The nanobody studied here covered a largely helical patch on a YCII-related domain-containing protein from Bacillota. The patch mixed acidic side chains with nonpolar ones, including a methionine, and was bordered by a loop and a strand. All structures and effects on binding were computed in silico, and none was measured.

Target sequence: MKSPGKNSTPTSFRKASADMAQFIAFLTLSERMLAKKDWNDADETLVMEHFARLQRFAKQGKVIMAGRTQDDPPVGLVLFYAESLEDANDFIEDDPAVMGDVMRAVVRPYKVAVSNALLS

Starting nanobody: QVQLQESGGGLVQPGGSLRLSCAASGSIFRINTMGWYRQDPGKGRELVALISSTGTTVYAGSVKGRFTISRDNAKNTVYLEMSSLKPEDTAVYYCNALNRLSGEVVEEFWGQGTQVTVSS

In silico complex, binder last:
């Protein structure tokens, strides 16, 4: 007389913490950057710090994926965990490239519905 | 409609200290980023330091450990504490502020500049 346990379907998402949700940021070059032929030293510093920051948070598990479209002008995409839309906006507004108006950003709530081993 | 007024520049000997201040006034909505850039004659404008409304900072590598940026959000004022000054720090220092109305709509403001001269 054996009662088999019924496994429920997993419904949890991959998160950095128990209450983290996913957000996607769309980053575009600011108007001043689109108008330039050559970037100055300040712009280059801000972009270098931007990339270093994304690498750091990816190692920590907050940033899931960061990349850009391969067209002109490109759009950067950053998929990340945050506790709320407000926290997500704060995270993106603290990006050096956004702080220095190299890039502008729009943040939207997101959900990864399908992925393969590249993102897993 | 936002005006930035710098103060605190001057002549100082190598190894000395200065404190720059910059107050924003006028039709202020929300200033997300404040900071300092500097420019030598005949060169491009160089980042010195930025600070966000949440207190996140970015420093140029050449000033890390010697300069400290801070802000008073209630007064819309940013400060730059400069120590261990070198002749290479000689420049016009410009206050910068970003008034971010939305993720994509940004107003940028600059001060008139204040001269810092490090010379014996």
């Amino acid at each position: 007389m054996k009662s088999p346990g019924k496994n429920s379907t997993p419904t949890s998402f991959r998160k950095a913490s128990a209450d983290m949700a996913q957000f996607i940021a769309f980053l575009t070059l600011s108007e001043r950057m689109l108008a330039k032929k050559d970037w100055n030293d300040a712009d280059e510093t801000l972009v270098m710090e931007h990339f270093a920051r994304l690498q750091r948070f990816a190692k920590q598990g907050k940033v899931i994926m960061a990349g850009r479209t391969q067209d002109d002008p490109p759009v950067g995409l950053v998929l990340f965990y945050a506790e709320s839309l407000e926290d997500a906006n704060d995270f993106i507004e603290d990006d050096p490239a956004v702080m220095g108006d190299v890039m502008r950003a729009v943040v939207r709530p997101y959900k990864v519905a399908v992925s393969n081993a590249l993102l897993s | 409609q936002v005006q930035l007024q710098e103060s605190g520049g001057g002549l100082v000997q190598p190894g000395g200290s200065l404190r720059l201040s910059c107050a924003a006034s006028g039709s202020i909505f929300r200033i997300n980023t404040m900071g300092w850039y500097r420019q030598d004659p005949g060169k491009g404008r160089e980042l010195v330091a930025l600070i966000s409304s949440t207190g996140t900072t970015v420093y140029a590598g050449s000033v890390k450990g010697r300069f400290t940026i801070s802000r008073d959000n209630a007064k819309n004022t940013v400060y730059l504490e400069m120590s261990s000054l070198k002749p290479e720090d000689t420049a016009v220092y410009y206050c910068n502020a970003l008034n971010r109305l939305s993720g994509e709509v940004v107003e940028e403001f600059w001060g008139q500049g204040t001269q810092v001269t490090v010379s014996s």

Numbering ran sequentially along each chain, without an antibody scheme. Every swap was in the nanobody, and each variant was built from and compared with the current lead, initially the starting design.

The first variant combined S52V and L98F. In CDR2, S52 had hydrogen-bonded to target D94 and rested against target M99, while L98 in CDR3 lay on target G100 and D101. Predicted affinity was much lower. No reliable binding mode emerged, and this pair alone could not show which swap was responsible.

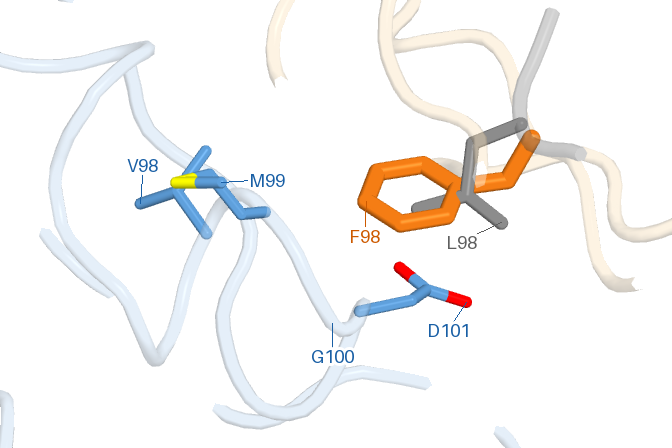
L98F overlaid on the earlier pose near target V98, M99, G100 and D101, with the old side chain gray, the new one orange and target residues blue. Here and below, any dashes link polar atoms that lie close in one sampled model; the discussion ignores those that don't recur across predictions.

T33V and L50F changed two residues touching target M99, with T33 in CDR1 also hydrogen-bonding to its backbone. The pair was predicted to destabilize the complex severely. The nanobody shifted, bringing V33 against target T45 and M48 and F50 against target E49, and its T56 let go of target D94. The larger ring may not have fitted beside the methionine.

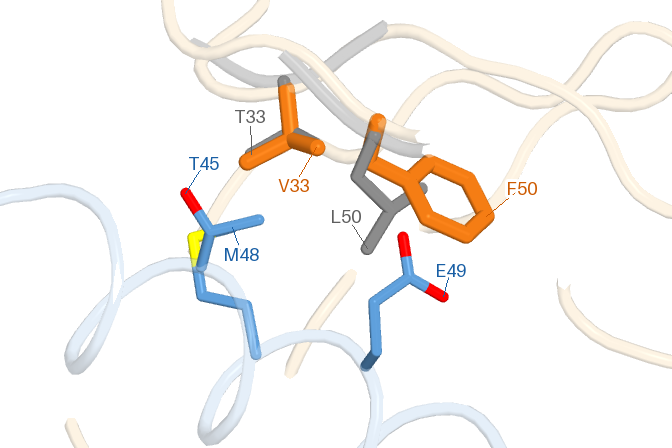
L50F and T33V near target T45, M48 and E49, with the old binder overlaid on the new pose.

L50V was paired with T56V, which replaced a CDR2 threonine hydrogen-bonded to target D94. L50 had leaned on target M99. Predicted affinity was about the same, and the current lead stayed. In a shifted pose, both valines touched target M99 and V56 still met target D94. New contacts from nanobody N32 and T54 to the acidic helix may have offset the lost hydrogen bonds.

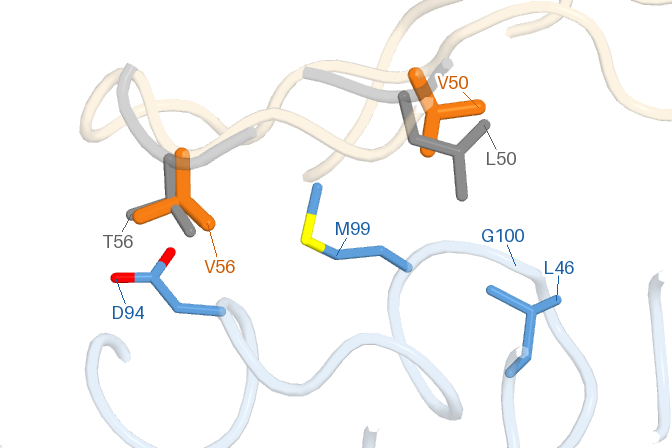
T56V and L50V with target L46, D94, M99 and G100.

S52M and G103K replaced the serine bonded to target D94 and a CDR3 glycine that made a backbone hydrogen bond with target A105. Together they were computed to be highly unfavorable. The model found no convincing placement, possibly because long side chains crowded sites that had held very small ones.

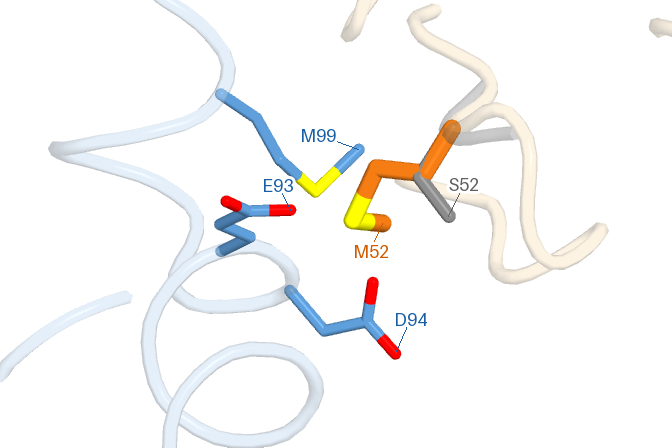
S52M overlaid on the earlier pose near target E93, D94 and M99.

T33P removed the threonine that touched target M99 and bonded to its backbone. This was predicted to boost binding, and the variant became the current lead. Proline kept the nonpolar contact with the methionine, so the hydrogen bond appeared dispensable. Elsewhere, nanobody R100 now formed a salt bridge with target E93 and nanobody V105 met target R104, although the G103 backbone bond was lost. A stiffer CDR1 may have favored this arrangement.

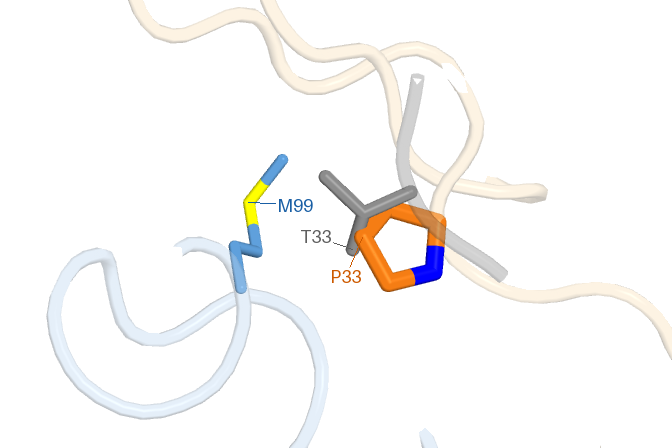
T33P beside target M99.

T56R and R100K came next. T56 had bonded to target D94 and touched target M99, and R100 in CDR3 had paired with target E93. Predicted affinity fell sharply. The complex could not be modelled with confidence, even though both new residues were positive and the surface acidic. Side-chain size and geometry probably mattered as well as charge.

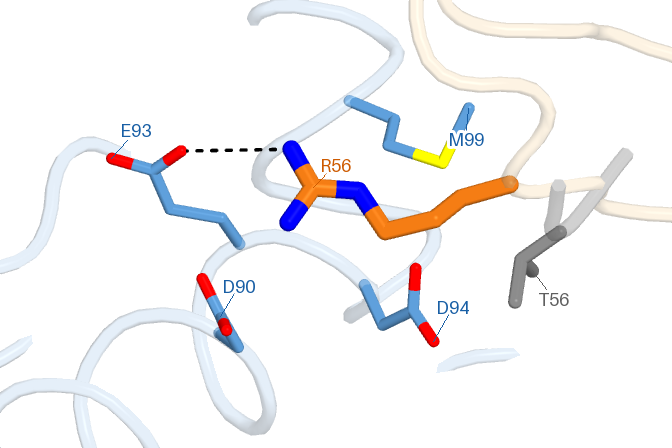
T56R with target D90, E93, D94 and M99.

V105D put an acid in place of the CDR3 valine lying against target R104. The swap was predicted to diminish binding greatly. The nanobody docked differently, with D105 only grazing target Q55 and forming no salt bridge to the arginine. Valine had probably suited the nonpolar part of that side chain, and added negative charge may have been unwelcome near so many acids.

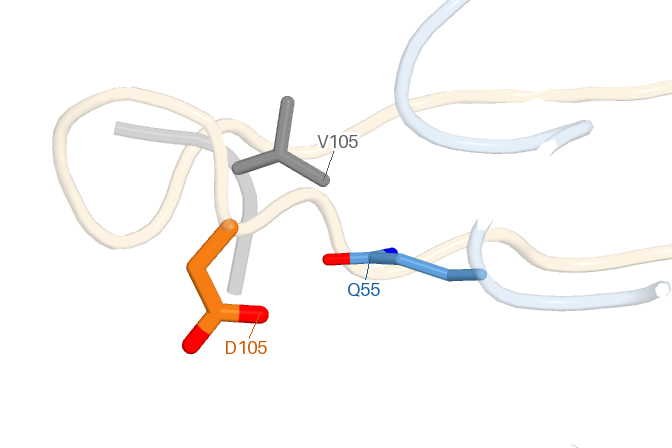
V105D near target Q55, with the old binder overlaid on the new pose.

S102N and E108D altered CDR3, where S102 had brushed target N89 and E108 sat near the like charge of target D101. The combination was computed to be strongly unfavorable. Neither new residue held a steady contact. Nanobody K64 gained a salt bridge to target E49, but this apparently did not make up for losing the one between nanobody R100 and target E93.

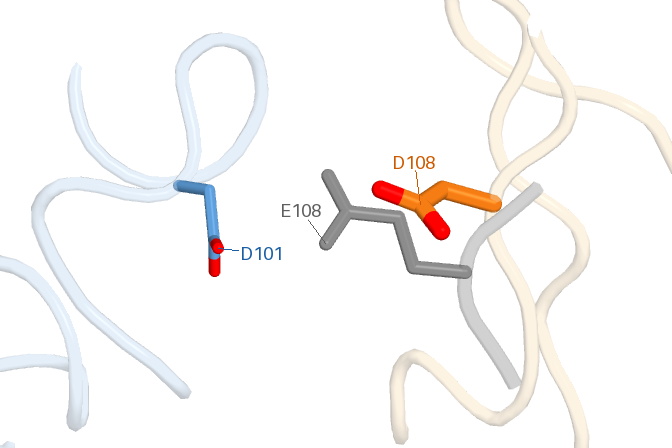
E108D with target D101.

R30P and I51M replaced a CDR1 arginine salt-bridged to target D90 and E93 and a CDR2 isoleucine at the fringe of target M99. Predicted affinity dropped steeply. P30 made no lasting contact and M51 remained marginal. The nanobody moved, and its R100 and V105 lost their links to target E93 and R104, suggesting a disturbance that spread beyond the swapped sites.

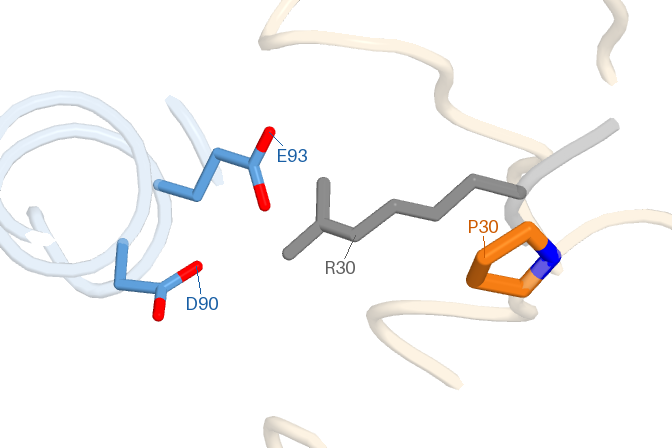
R30P with target D90 and E93.

P33L and R100M changed the proline on target M99 and the arginine paired with target E93. They were predicted to destabilize the complex substantially. The nanobody settled in another orientation, with both new side chains on target M48 and L33 also on target E49. Removing two anchors at once probably let it drift toward that helix.

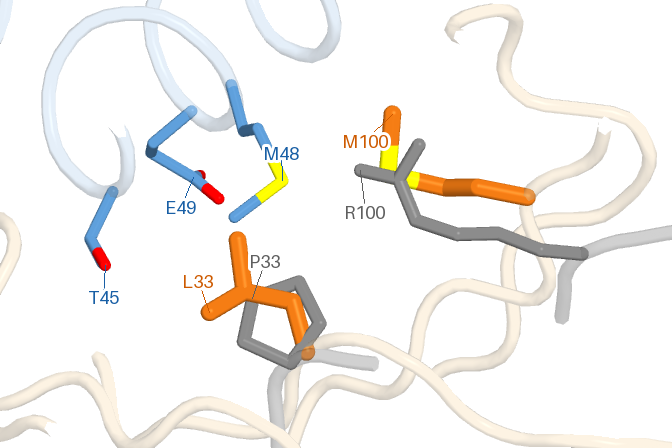
P33L and R100M near target T45, M48 and E49, with the old binder overlaid on the new pose.

T56N tested alone the threonine that bonded to target D94 and touched target M99. Predicted affinity was essentially unchanged, and the swap was not kept. Asparagine stayed against target D94 and hydrogen-bonded to its backbone. Like the earlier valine, it suggested some latitude for modestly sized, neutral residues here.

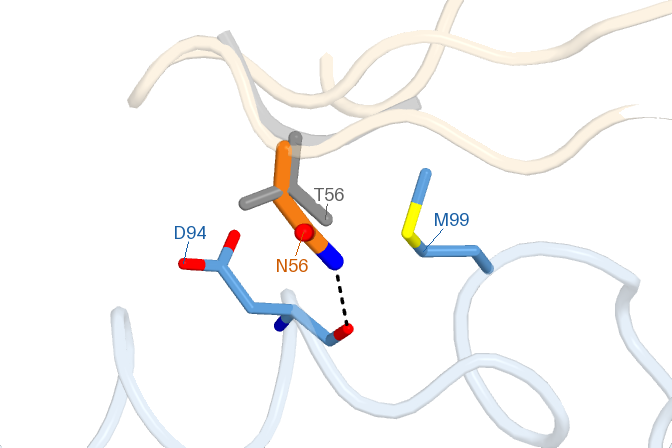
T56N with target D94 and M99.

S52V was then made by itself, removing the hydroxyl that bonded to target D94 next to target M99. Predicted affinity was far lower. Again no dependable pose was found, so this swap could have accounted for the first variant's result without L98F. The site probably needed a small hydrogen-bond donor, a role neither valine nor methionine could fill.

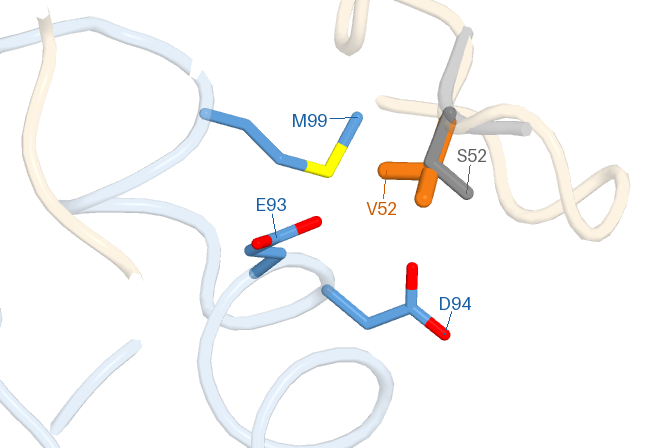
S52V overlaid on the earlier pose near target E93, D94 and M99.

S102V replaced the serine in light contact with target N89. It was predicted to diminish binding markedly. Valine only skimmed target N89, E93 and A105, while nanobody R100 gave up its salt bridge with target E93 and turned to target V98. Both variants at position 102 lost that bridge, hinting that serine helped shape the loop presenting the arginine.

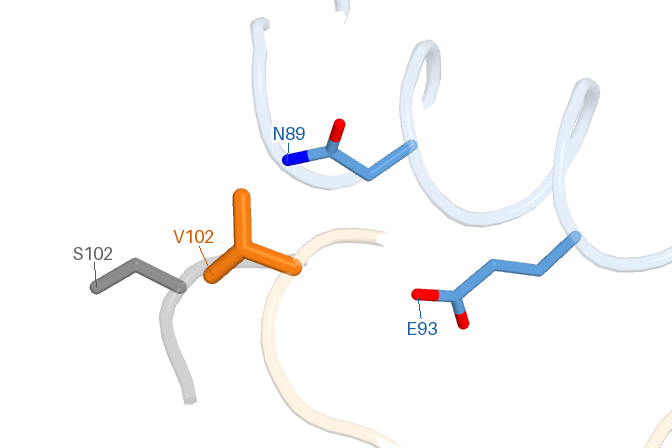
S102V with target N89 and E93.

R30Y and V58W replaced the arginine bridging target D90 and E93 and a CDR2 valine resting on target P96 and M99. The pair was computed to be favorable and became the current lead. Y30 only brushed the two acids, so the salt bridges at position 30 were not indispensable. W58 lay against target L46 and hydrogen-bonded to target E49. Tryptophan's broad ring and NH donor plausibly suited that mixed surface, though neither swap was tested alone.

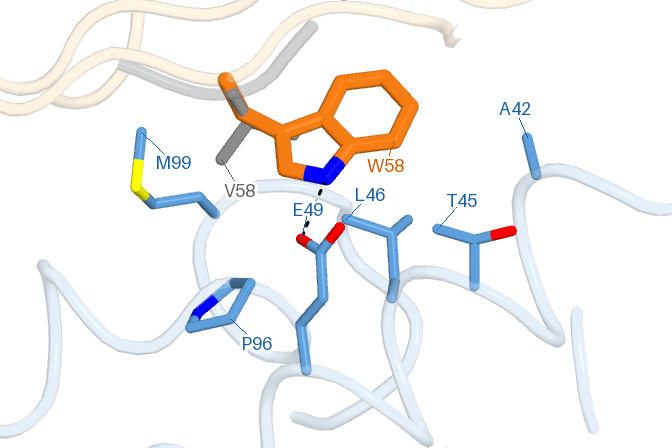
V58W with target A42, T45, L46, E49, P96 and M99.

N32Y changed a CDR1 asparagine that hydrogen-bonded to target E93 in the current lead. The result was a large drop in predicted affinity. Tyrosine found no stable partner, probably because it was too long to place its donor where the amide had been.

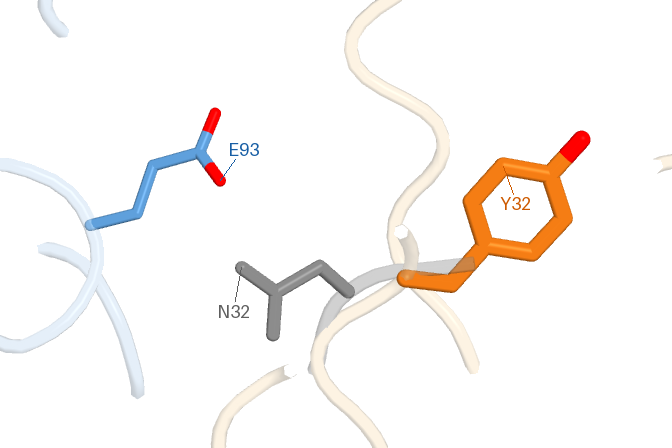
N32Y with target E93.

I51L and G103F altered two peripheral residues, I51 near target M99 and G103 near target N89, E93 and A105. They were predicted to destabilize the complex considerably. L51 had no steady contact, whereas F103 lay on target A105 and nanobody R100 gained a bond to the backbone of target V98. These contacts did not explain the loss, though the loop may have needed glycine's flexibility.

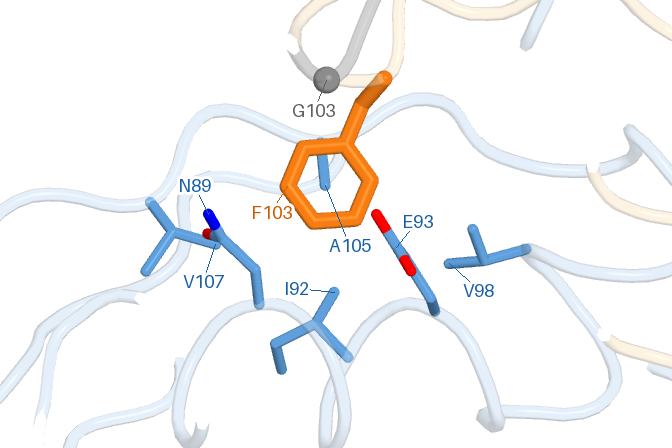
G103F near target N89, I92, E93, V98, A105 and V107, with the old binder overlaid on the new pose.

W58Y exchanged the tryptophan that touched target L46 and bonded to target E49 for a smaller aromatic. Predicted affinity was lower. Tyrosine kept the leucine contact but lost the hydrogen bond, supporting the idea that the indole's donor contributed.

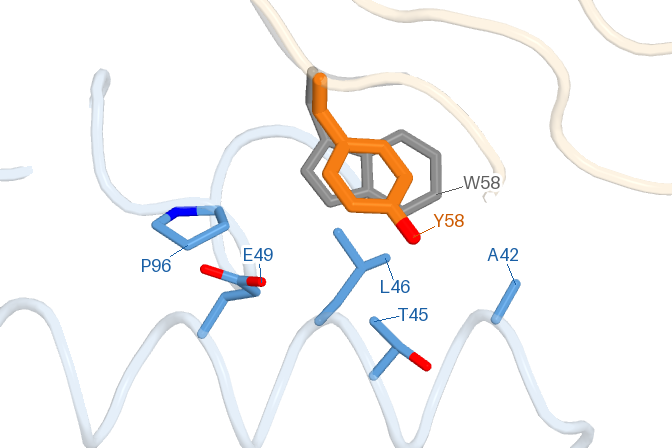
W58Y with target A42, T45, L46, E49 and P96.

L50N and I51T made two CDR2 residues polar, L50 having rested on target M99 and I51 having just reached it. This was computed to be unfavorable. N50 touched the methionine and bonded to its backbone, and T51 stayed marginal. The nanobody slid, however, and its P33, N32 and W58 lost their links to target M99, E93 and E49, respectively. New bonds to target D90 apparently did not compensate.

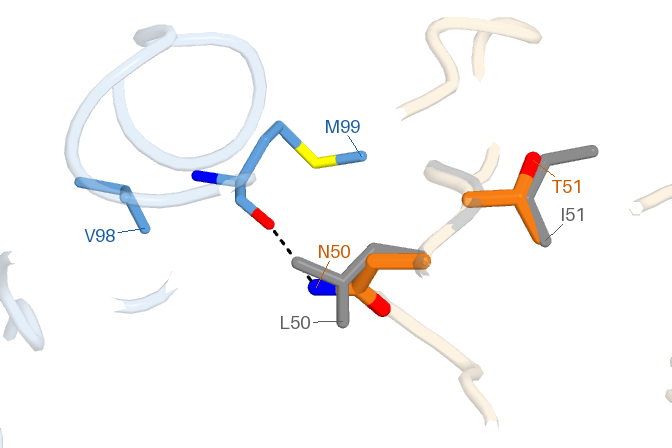
L50N and I51T near target V98 and M99, with the old binder overlaid on the new pose.

The best design overall carried R30Y, T33P and V58W. Its predicted affinity was much higher than that of the starting nanobody, and its interface was modelled with confidence.

Final nanobody: QVQLQESGGGLVQPGGSLRLSCAASGSIFYINPMGWYRQDPGKGRELVALISSTGTTWYAGSVKGRFTISRDNAKNTVYLEMSSLKPEDTAVYYCNALNRLSGEVVEEFWGQGTQVTVSS

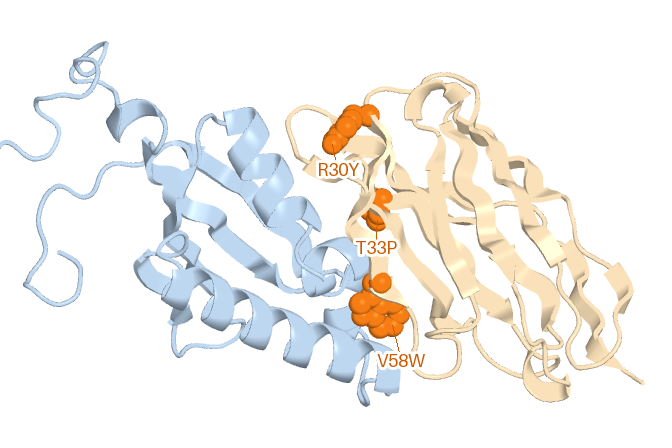
The final complex, with the target pale blue, the nanobody pale orange and side chains that differ from the start as orange spheres.

The predictions favored compact nonpolar side chains around target M99, supplied by nanobody P33 and L50. Target D94 was best met by small donors, with serine at nanobody position 52, threonine at 54 and some freedom at 56. Target E93 was served by nanobody N32 and R100. Tryptophan at nanobody position 58 suited target L46 and E49 together, and valine at 105 suited target R104. The predictions argued against bulkier residues at nanobody positions 32, 52 and 102, against an acid at 105 and, less clearly because the swaps came in pairs, against replacing R100 or G103.